A nanobody against a bacterial EthD domain

The target is an EthD domain-containing protein from bacteria. Its site combines an alanine-rich helical stretch, a glycine-rich loop and a neighbouring strand, where small side chains leave much of the backbone within reach.

Target sequence: MTIRVAVCYGQPDDPAAFDEHYERVHIPLASKVPGLTGYTYSKASSLDGSAPPYYSVASLFFPDAETLRAGLTSPEMAAAAGDVPNFATGGATLFTHEEVSVLDVG

Starting nanobody: EVQLVESGGGLVQAGGSLRLSCAASGFISDDEIMGWYRQAPGKQRVVVASIIGDEFKYYPDSVKGRFTISRDNAKNTVYLQMNSLKPEDTAVYYCAKGRLARLGKPHWGQGTQVTVSS

All structures and binding changes here come from computational prediction, and none from laboratory measurement. Residues are numbered sequentially along each chain, without an antibody numbering scheme. Each design is made from the best one so far, called the parent.

At the start, the nanobody's CDR1 and CDR2 loops lie against the helical stretch, while CDR3 reaches the target's loop and strand. Framework residues Y37 and W108 rest on target P85.

The first design makes three CDR3 swaps: L to D at position 100, L to Y at 103 and K to L at 105. It is predicted to bind much worse. In the parent, L103 sits against target A81, V84 and L94, K105 lies along G90 and G91, and L100 grazes a hydrophobic patch. Charge or extra bulk may fit poorly here, but the variant cannot be placed reliably, so its contacts are unknown.

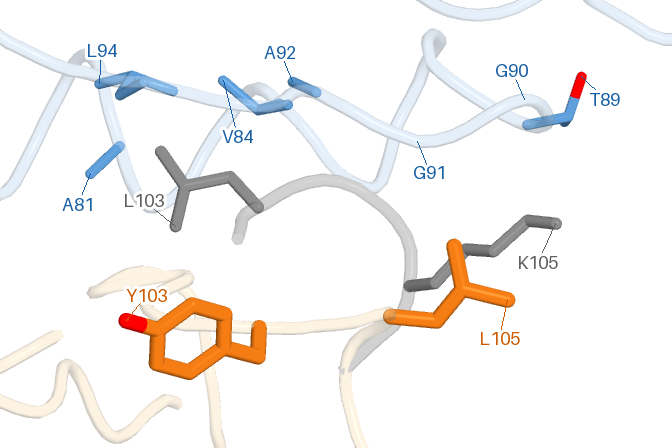
L to Y at 103 and K to L at 105, overlaid on the parent's pose near target V84, G90, G91 and L94, with old side chains gray, new ones orange and target residues blue. The close-ups each come from a single predicted structure, whose polar contacts are dashed; the description keeps to bonds found in a majority of the models.

In CDR2, a design combines F to Q at position 56, K to M at 57 and Y to V at 58. Predicted binding is far worse, with no dependable pose. The parent's F56 covers target T73 and S74, Y58 covers A78 and A79, and K57 is peripheral. Losing aromatic surface may matter, though no single swap can be blamed.

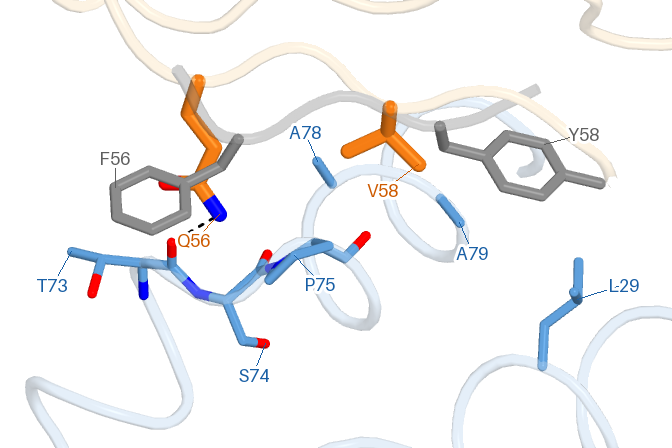
F to Q at 56 and Y to V at 58, beside target T73, S74, A78 and A79.

A lone CDR3 swap, L to V at position 103, is also predicted to bind much worse. Leucine reaches target A81, V84 and L94 while its backbone hydrogen-bonds to that of A92. The variant's placement is uncertain, but valine is shorter and branches nearer the backbone, so it may be unable to do both jobs.

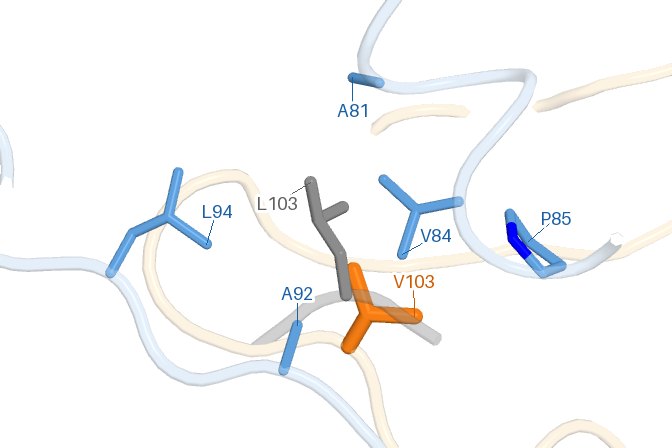
L to V at 103, near target A81, V84, A92 and L94.

With L to R at position 103, the prediction is again much worse, and no trustworthy pose emerges. Arginine has ample length but brings a charge to where leucine meets nonpolar target side chains. Together with valine, it suggests that both shape and hydrophobicity count here.

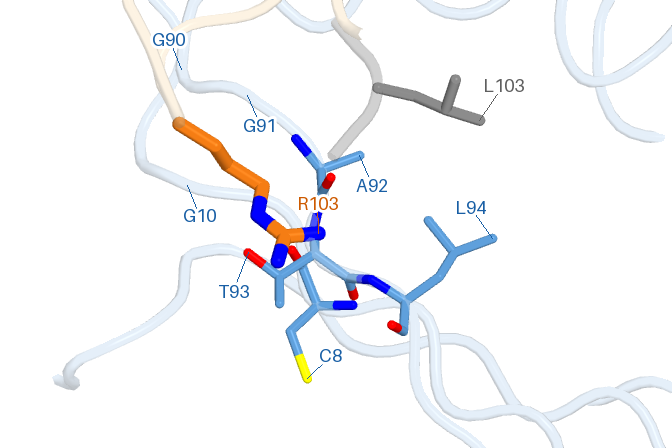
L to R at 103, overlaid on the parent's pose near target G10, A92, T93 and L94.

The next design joins F to N at position 56 in CDR2 with L to V at 103 and P to Q at 106 in CDR3. It is predicted to bind far worse. The swaps remove the rings lying on target T73 and P85, and the new contacts are unclear. Since valine alone is already very costly, little can be learned about the other two.

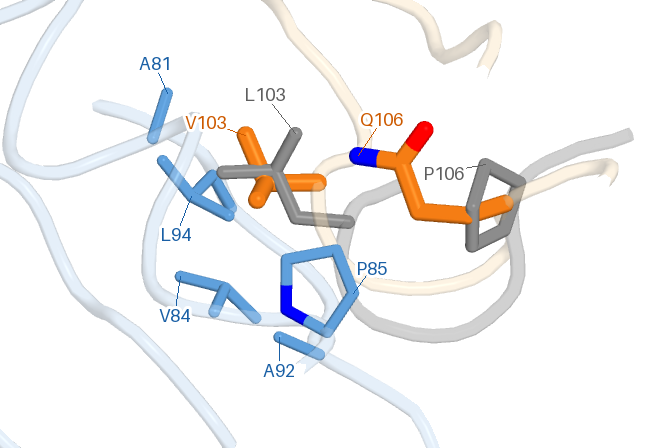
L to V at 103 and P to Q at 106, near target V84, P85 and L94.

Swapping S to T at position 50 in CDR2, with L to T at 100 and K to Y at 105 in CDR3, makes predicted binding much worse. The parent's S50 hydrogen-bonds to the backbone of target A78, and K105 follows the glycine-rich loop. Bulkier groups could crowd either spot, but without a reliable pose this remains a guess.

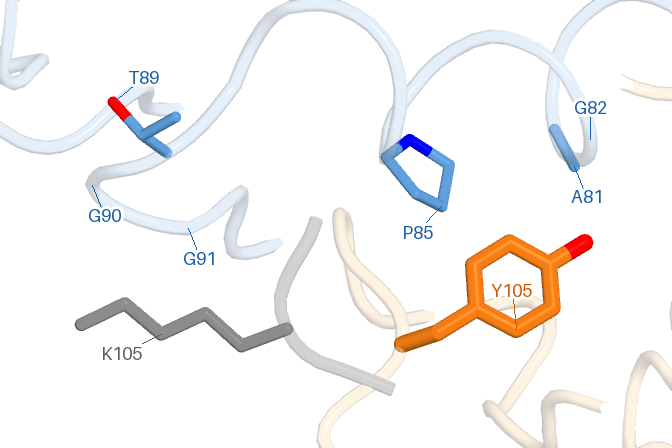
K to Y at 105, overlaid on the parent's pose near target P85, T89, G90 and G91.

Another design touches every CDR: I to T at position 33, I to N at 52 and A to I at 101. It is predicted to bind much worse and has no clear placement. The parent's isoleucines together cover target M77, A78 and A81, a nonpolar surface that probably suits polar replacements poorly. Binder A101 bonds to target L94 through its backbone, which a branched side chain might disturb.

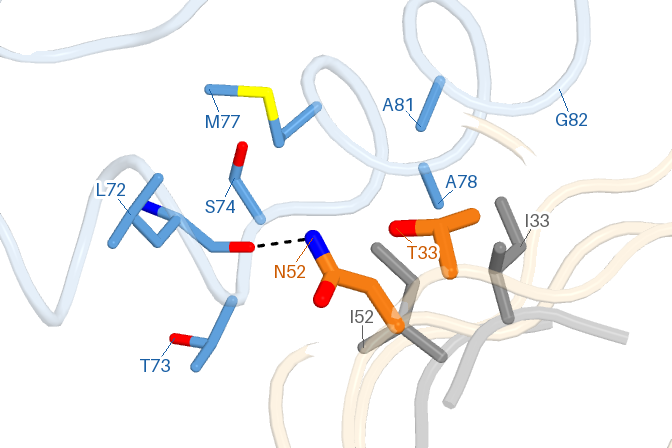
I to T at 33 and I to N at 52, facing target M77, A78 and A81.

Larger side chains come with I to F at position 52 in CDR2, plus A to Y at 101 and G to I at 104 in CDR3. Modelled binding is far worse, and the pose is uncertain. The parent's G104 skims target V84, P85, A88 and G91, so crowding is plausible there, as it is where I52 meets the helix.

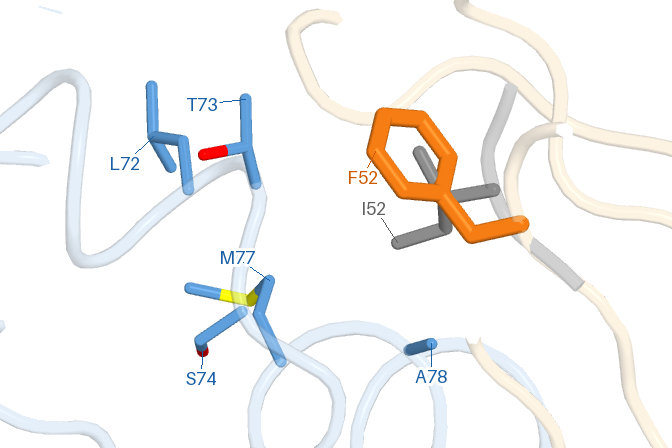
I to F at 52, near target L72, M77 and A78.

Y to F at position 58, alone in CDR2, is predicted to bind much worse. Only a hydroxyl is removed, yet the nanobody no longer finds a convincing pose. The parent's Y58 lies on target A78 and A79 with no evident hydrogen bond to the target, so the contacts do not explain the loss.

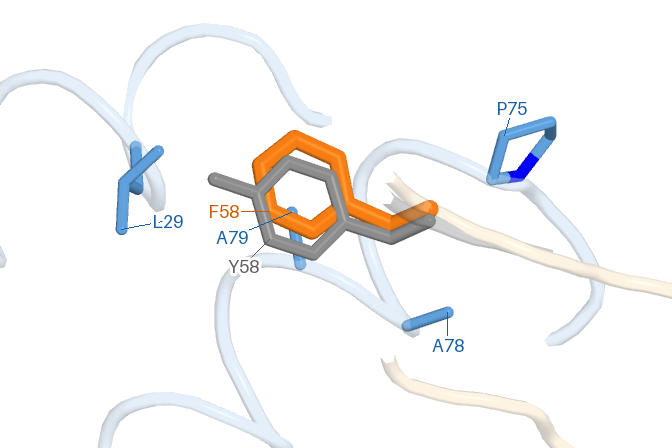
Y to F at 58, beside target P75, A78 and A79.

Y to F at position 58 returns alongside I to Q at 33 in CDR1 and P to F at 106 in CDR3, and predicted binding is far worse. The parent's contacts from I33 to the target's alanines and from P106 to target P85 may suffer. However, the pose is unresolved, and the swap at 58 could be enough by itself.

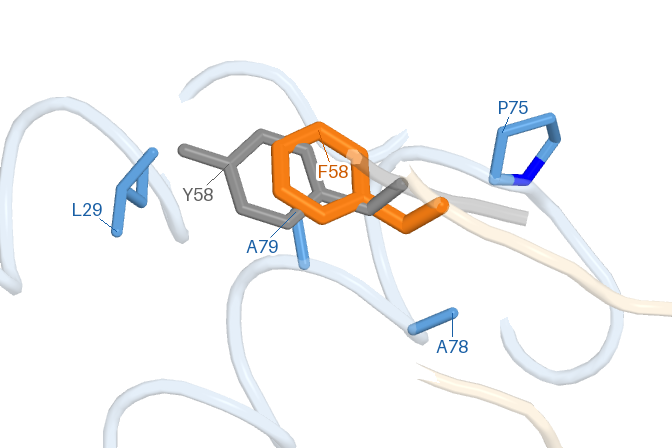
Y to F at 58 in the combined design, with target L29, P75, A78 and A79.

G to M at position 98, at the base of CDR3, is predicted to bind much better. Glycine makes no lasting contact, whereas methionine reaches target V84, P85 and G91, probably filling an empty space with its flexible, nonpolar chain. The pose also shifts. In the framework, Y37 gains target N86 and Q44 hydrogen-bonds to target R24. In CDR2, F56 gains target A78, while S50 loses its bond to A78 and I52 draws away from M77 and A78. This design becomes the parent.

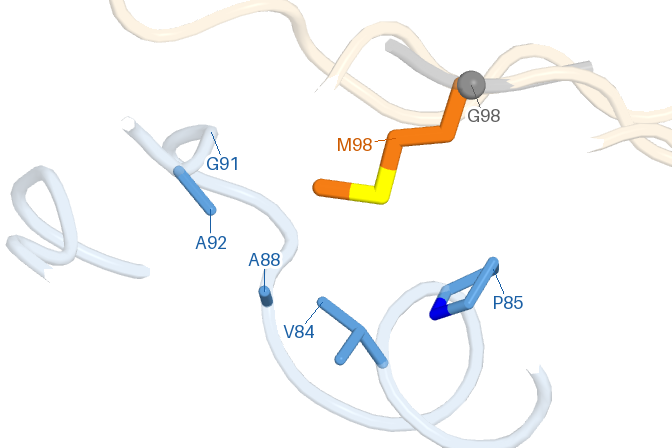
G to M at 98, with the old binder overlaid on the new pose near target V84, P85 and G91.

Three CDR2 swaps follow: I to L at position 52, D to S at 54 and F to N at 56. The design is predicted to bind better. L52 settles on target A78 and A81, where isoleucine only brushes A81. N56 still touches target T73 and now hydrogen-bonds to the backbone of L72, T73 and S74, a natural role for a small amide. Binder S50 regains its bond, I33 gains target G82, and Y37 leaves P85. Position 54 has no stable contact before or after. The credit cannot be divided, and all three swaps carry forward with M98.

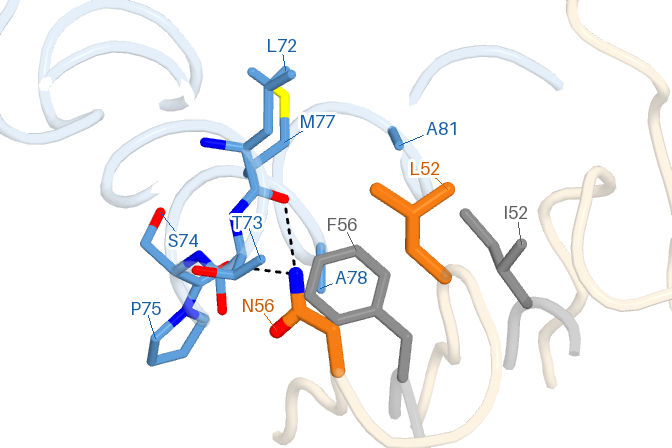
I to L at 52 and F to N at 56, near target L72, T73, S74, A78 and A81.

With M to I at position 98 in CDR3, predicted binding becomes much worse. Isoleucine keeps target P85 and picks up A81 but gives up V84, G91 and A92. Binder L52 also loses its hold on the helix. Hydrophobicity alone seems insufficient, and methionine's unbranched reach may be what fits.

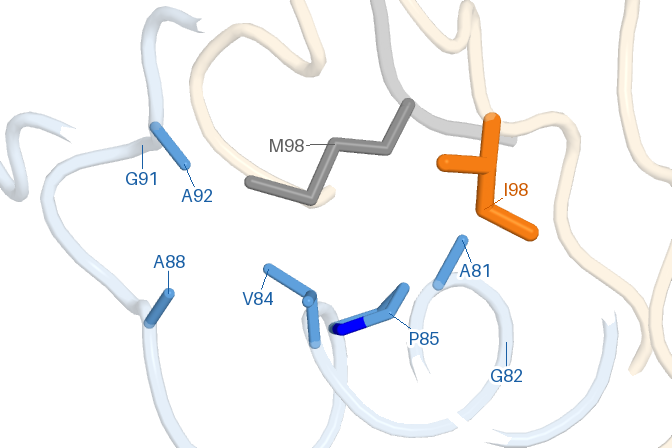
M to I at 98, among target A81, V84, P85, G91 and A92.

A design with Y to F at position 58 in CDR2, and M to F at 98 and R to N at 99 in CDR3, is predicted to bind far worse. F98 retains target V84 and A92 but loses P85 and G91, and binder L52 again lifts away. Contacts at 58 and 99 are unchanged. A rigid ring may fit poorly at 98, though the swap at 58 is already suspect.

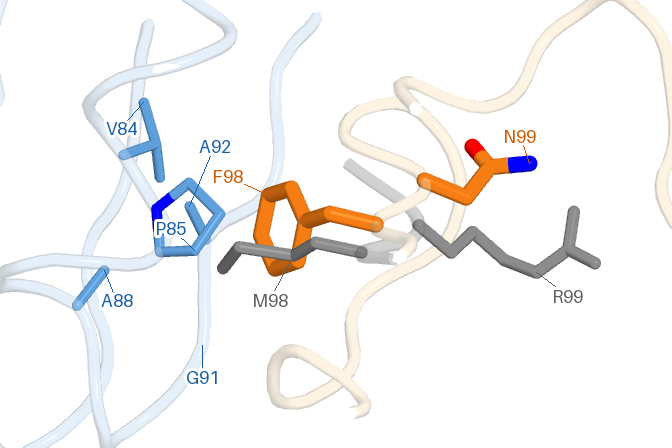
M to F at 98 and R to N at 99, near target V84, P85, G91 and A92.

Combining L to I at position 52 and Y to N at 58 in CDR2 with R to N at 102 in CDR3 gives worse predicted binding. I52 trades target A81 for M77, N58 keeps A78 and A79, and position 102 loses its backbone hydrogen bond to T93. The bonds from binder Q44 to target R24 and from N56 to L72 also disappear. These losses may outweigh new packing by binder N56 and L100.

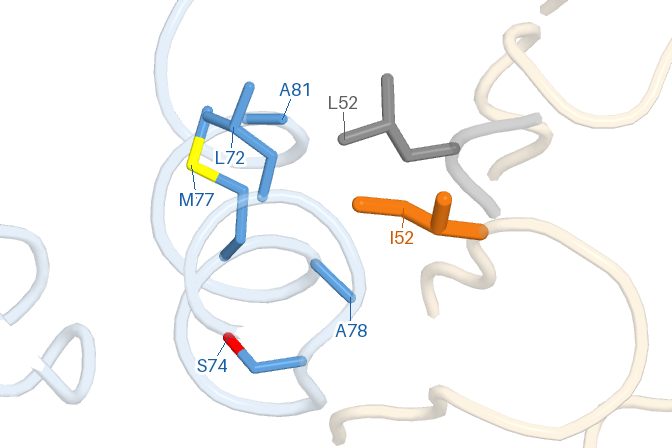
L to I at 52, beside target M77, A78 and A81.

Next come I to F at position 33 in CDR1, with R to D at 99 and L to F at 103 in CDR3. The prediction is much worse. F33 adds target P85 and F103 adds Y9 and T93, while D99 stays marginal. Yet position 103 loses its backbone pairing with target A92, and binder S50 and L52 let go of the helix. The rings may gain surface at the cost of a close overall fit.

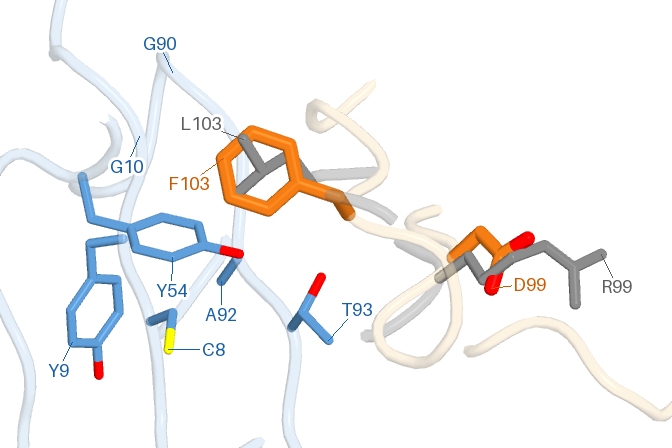
R to D at 99 and L to F at 103, near target Y9, G10, Y54, A92 and T93.

On its own, Y to Q at position 58 in CDR2 is predicted to bind worse. Glutamine keeps target A78 and A79 and even adds P75, so no lost contact accounts for the result. Tyrosine's broad ring may simply cover these small side chains better than a flexible amide does.

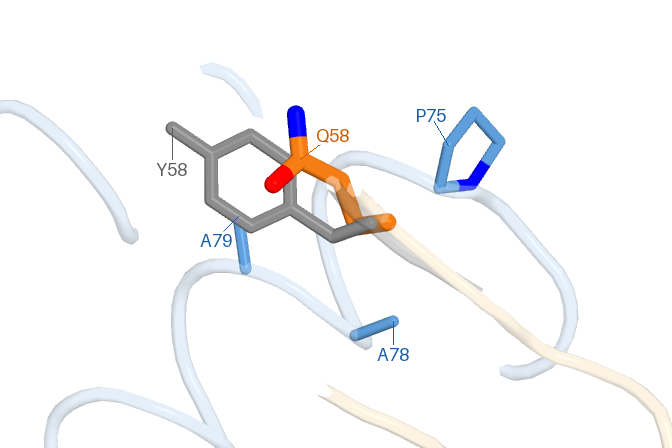
Y to Q at 58, against target P75, A78 and A79.

K to R at position 57 and Y to L at 58 in CDR2, together with L to D at 100 in CDR3, leave predicted binding far worse, with no credible pose. In the parent, K57 hardly meets the target, Y58 covers the helix, and L100 pairs backbones with target L94. Losing the tyrosine or placing a charge beside the strand could each be responsible.

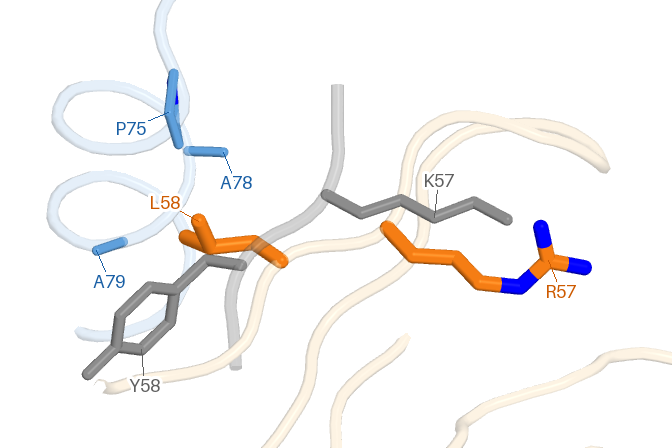
K to R at 57 and Y to L at 58, near target P75, A78 and A79.

Smaller side chains enter each CDR with I to V at position 33, K to T at 57 and P to A at 106. This design is predicted to bind much worse. V33 keeps target A81 but loses G82, and T57 remains peripheral. A106 retains none of proline's contacts with target P85, A88 and T89, and binder Q44 and N56 lose their bonds to R24 and L72. Reduced packing is a likely cause, though no swap is isolated.

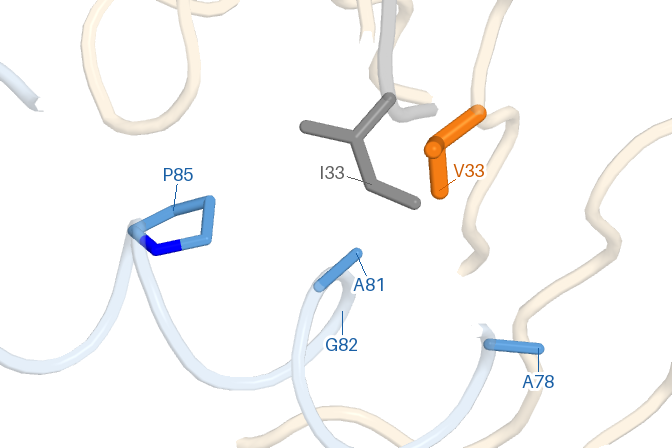
I to V at 33, near target A78, A81, G82 and P85.

The best design overall carries G to M at position 98, I to L at 52, D to S at 54 and F to N at 56. It is predicted to bind much better than the start, and its interface is modelled with confidence.

Final nanobody: EVQLVESGGGLVQAGGSLRLSCAASGFISDDEIMGWYRQAPGKQRVVVASILGSENKYYPDSVKGRFTISRDNAKNTVYLQMNSLKPEDTAVYYCAKMRLARLGKPHWGQGTQVTVSS

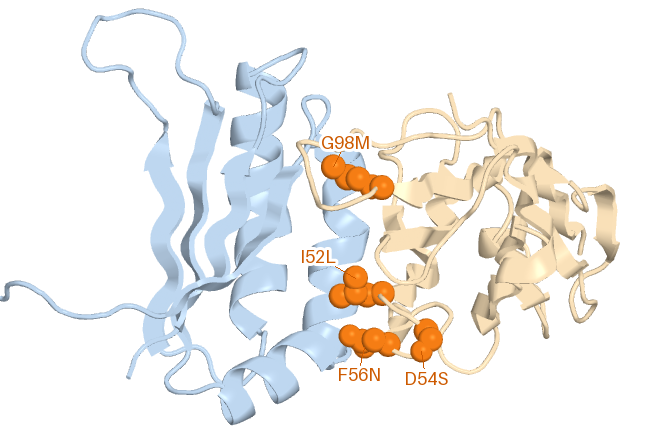
The final complex, with the target pale blue, the binder pale orange and side chains that differ from the start as orange spheres.

Against this target, the predictions favor close nonpolar packing combined with hydrogen bonds to its backbone. The clearest preference is methionine at binder position 98, against target V84, P85, G91 and A92, where glycine and isoleucine both do much worse. Single swaps also support tyrosine at 58 over phenylalanine or glutamine and, in the starting design, leucine at 103 over valine or arginine.

With less certainty, they favor aliphatic side chains at 33 and 52 over the target's alanines, asparagine at 56 beside its L72 to S74 backbone, and proline at 106 on its P85. Binder residues 100 to 104 supply backbone hydrogen bonds to the target's strand, while Y37, Q44 and S50 bond to its helices. The changes to avoid, as far as these predictions show, are new charge at 100 or 103, aromatic bulk at 33, 98 or 103, and trimming side chains that already fit, such as those at 33 and 106.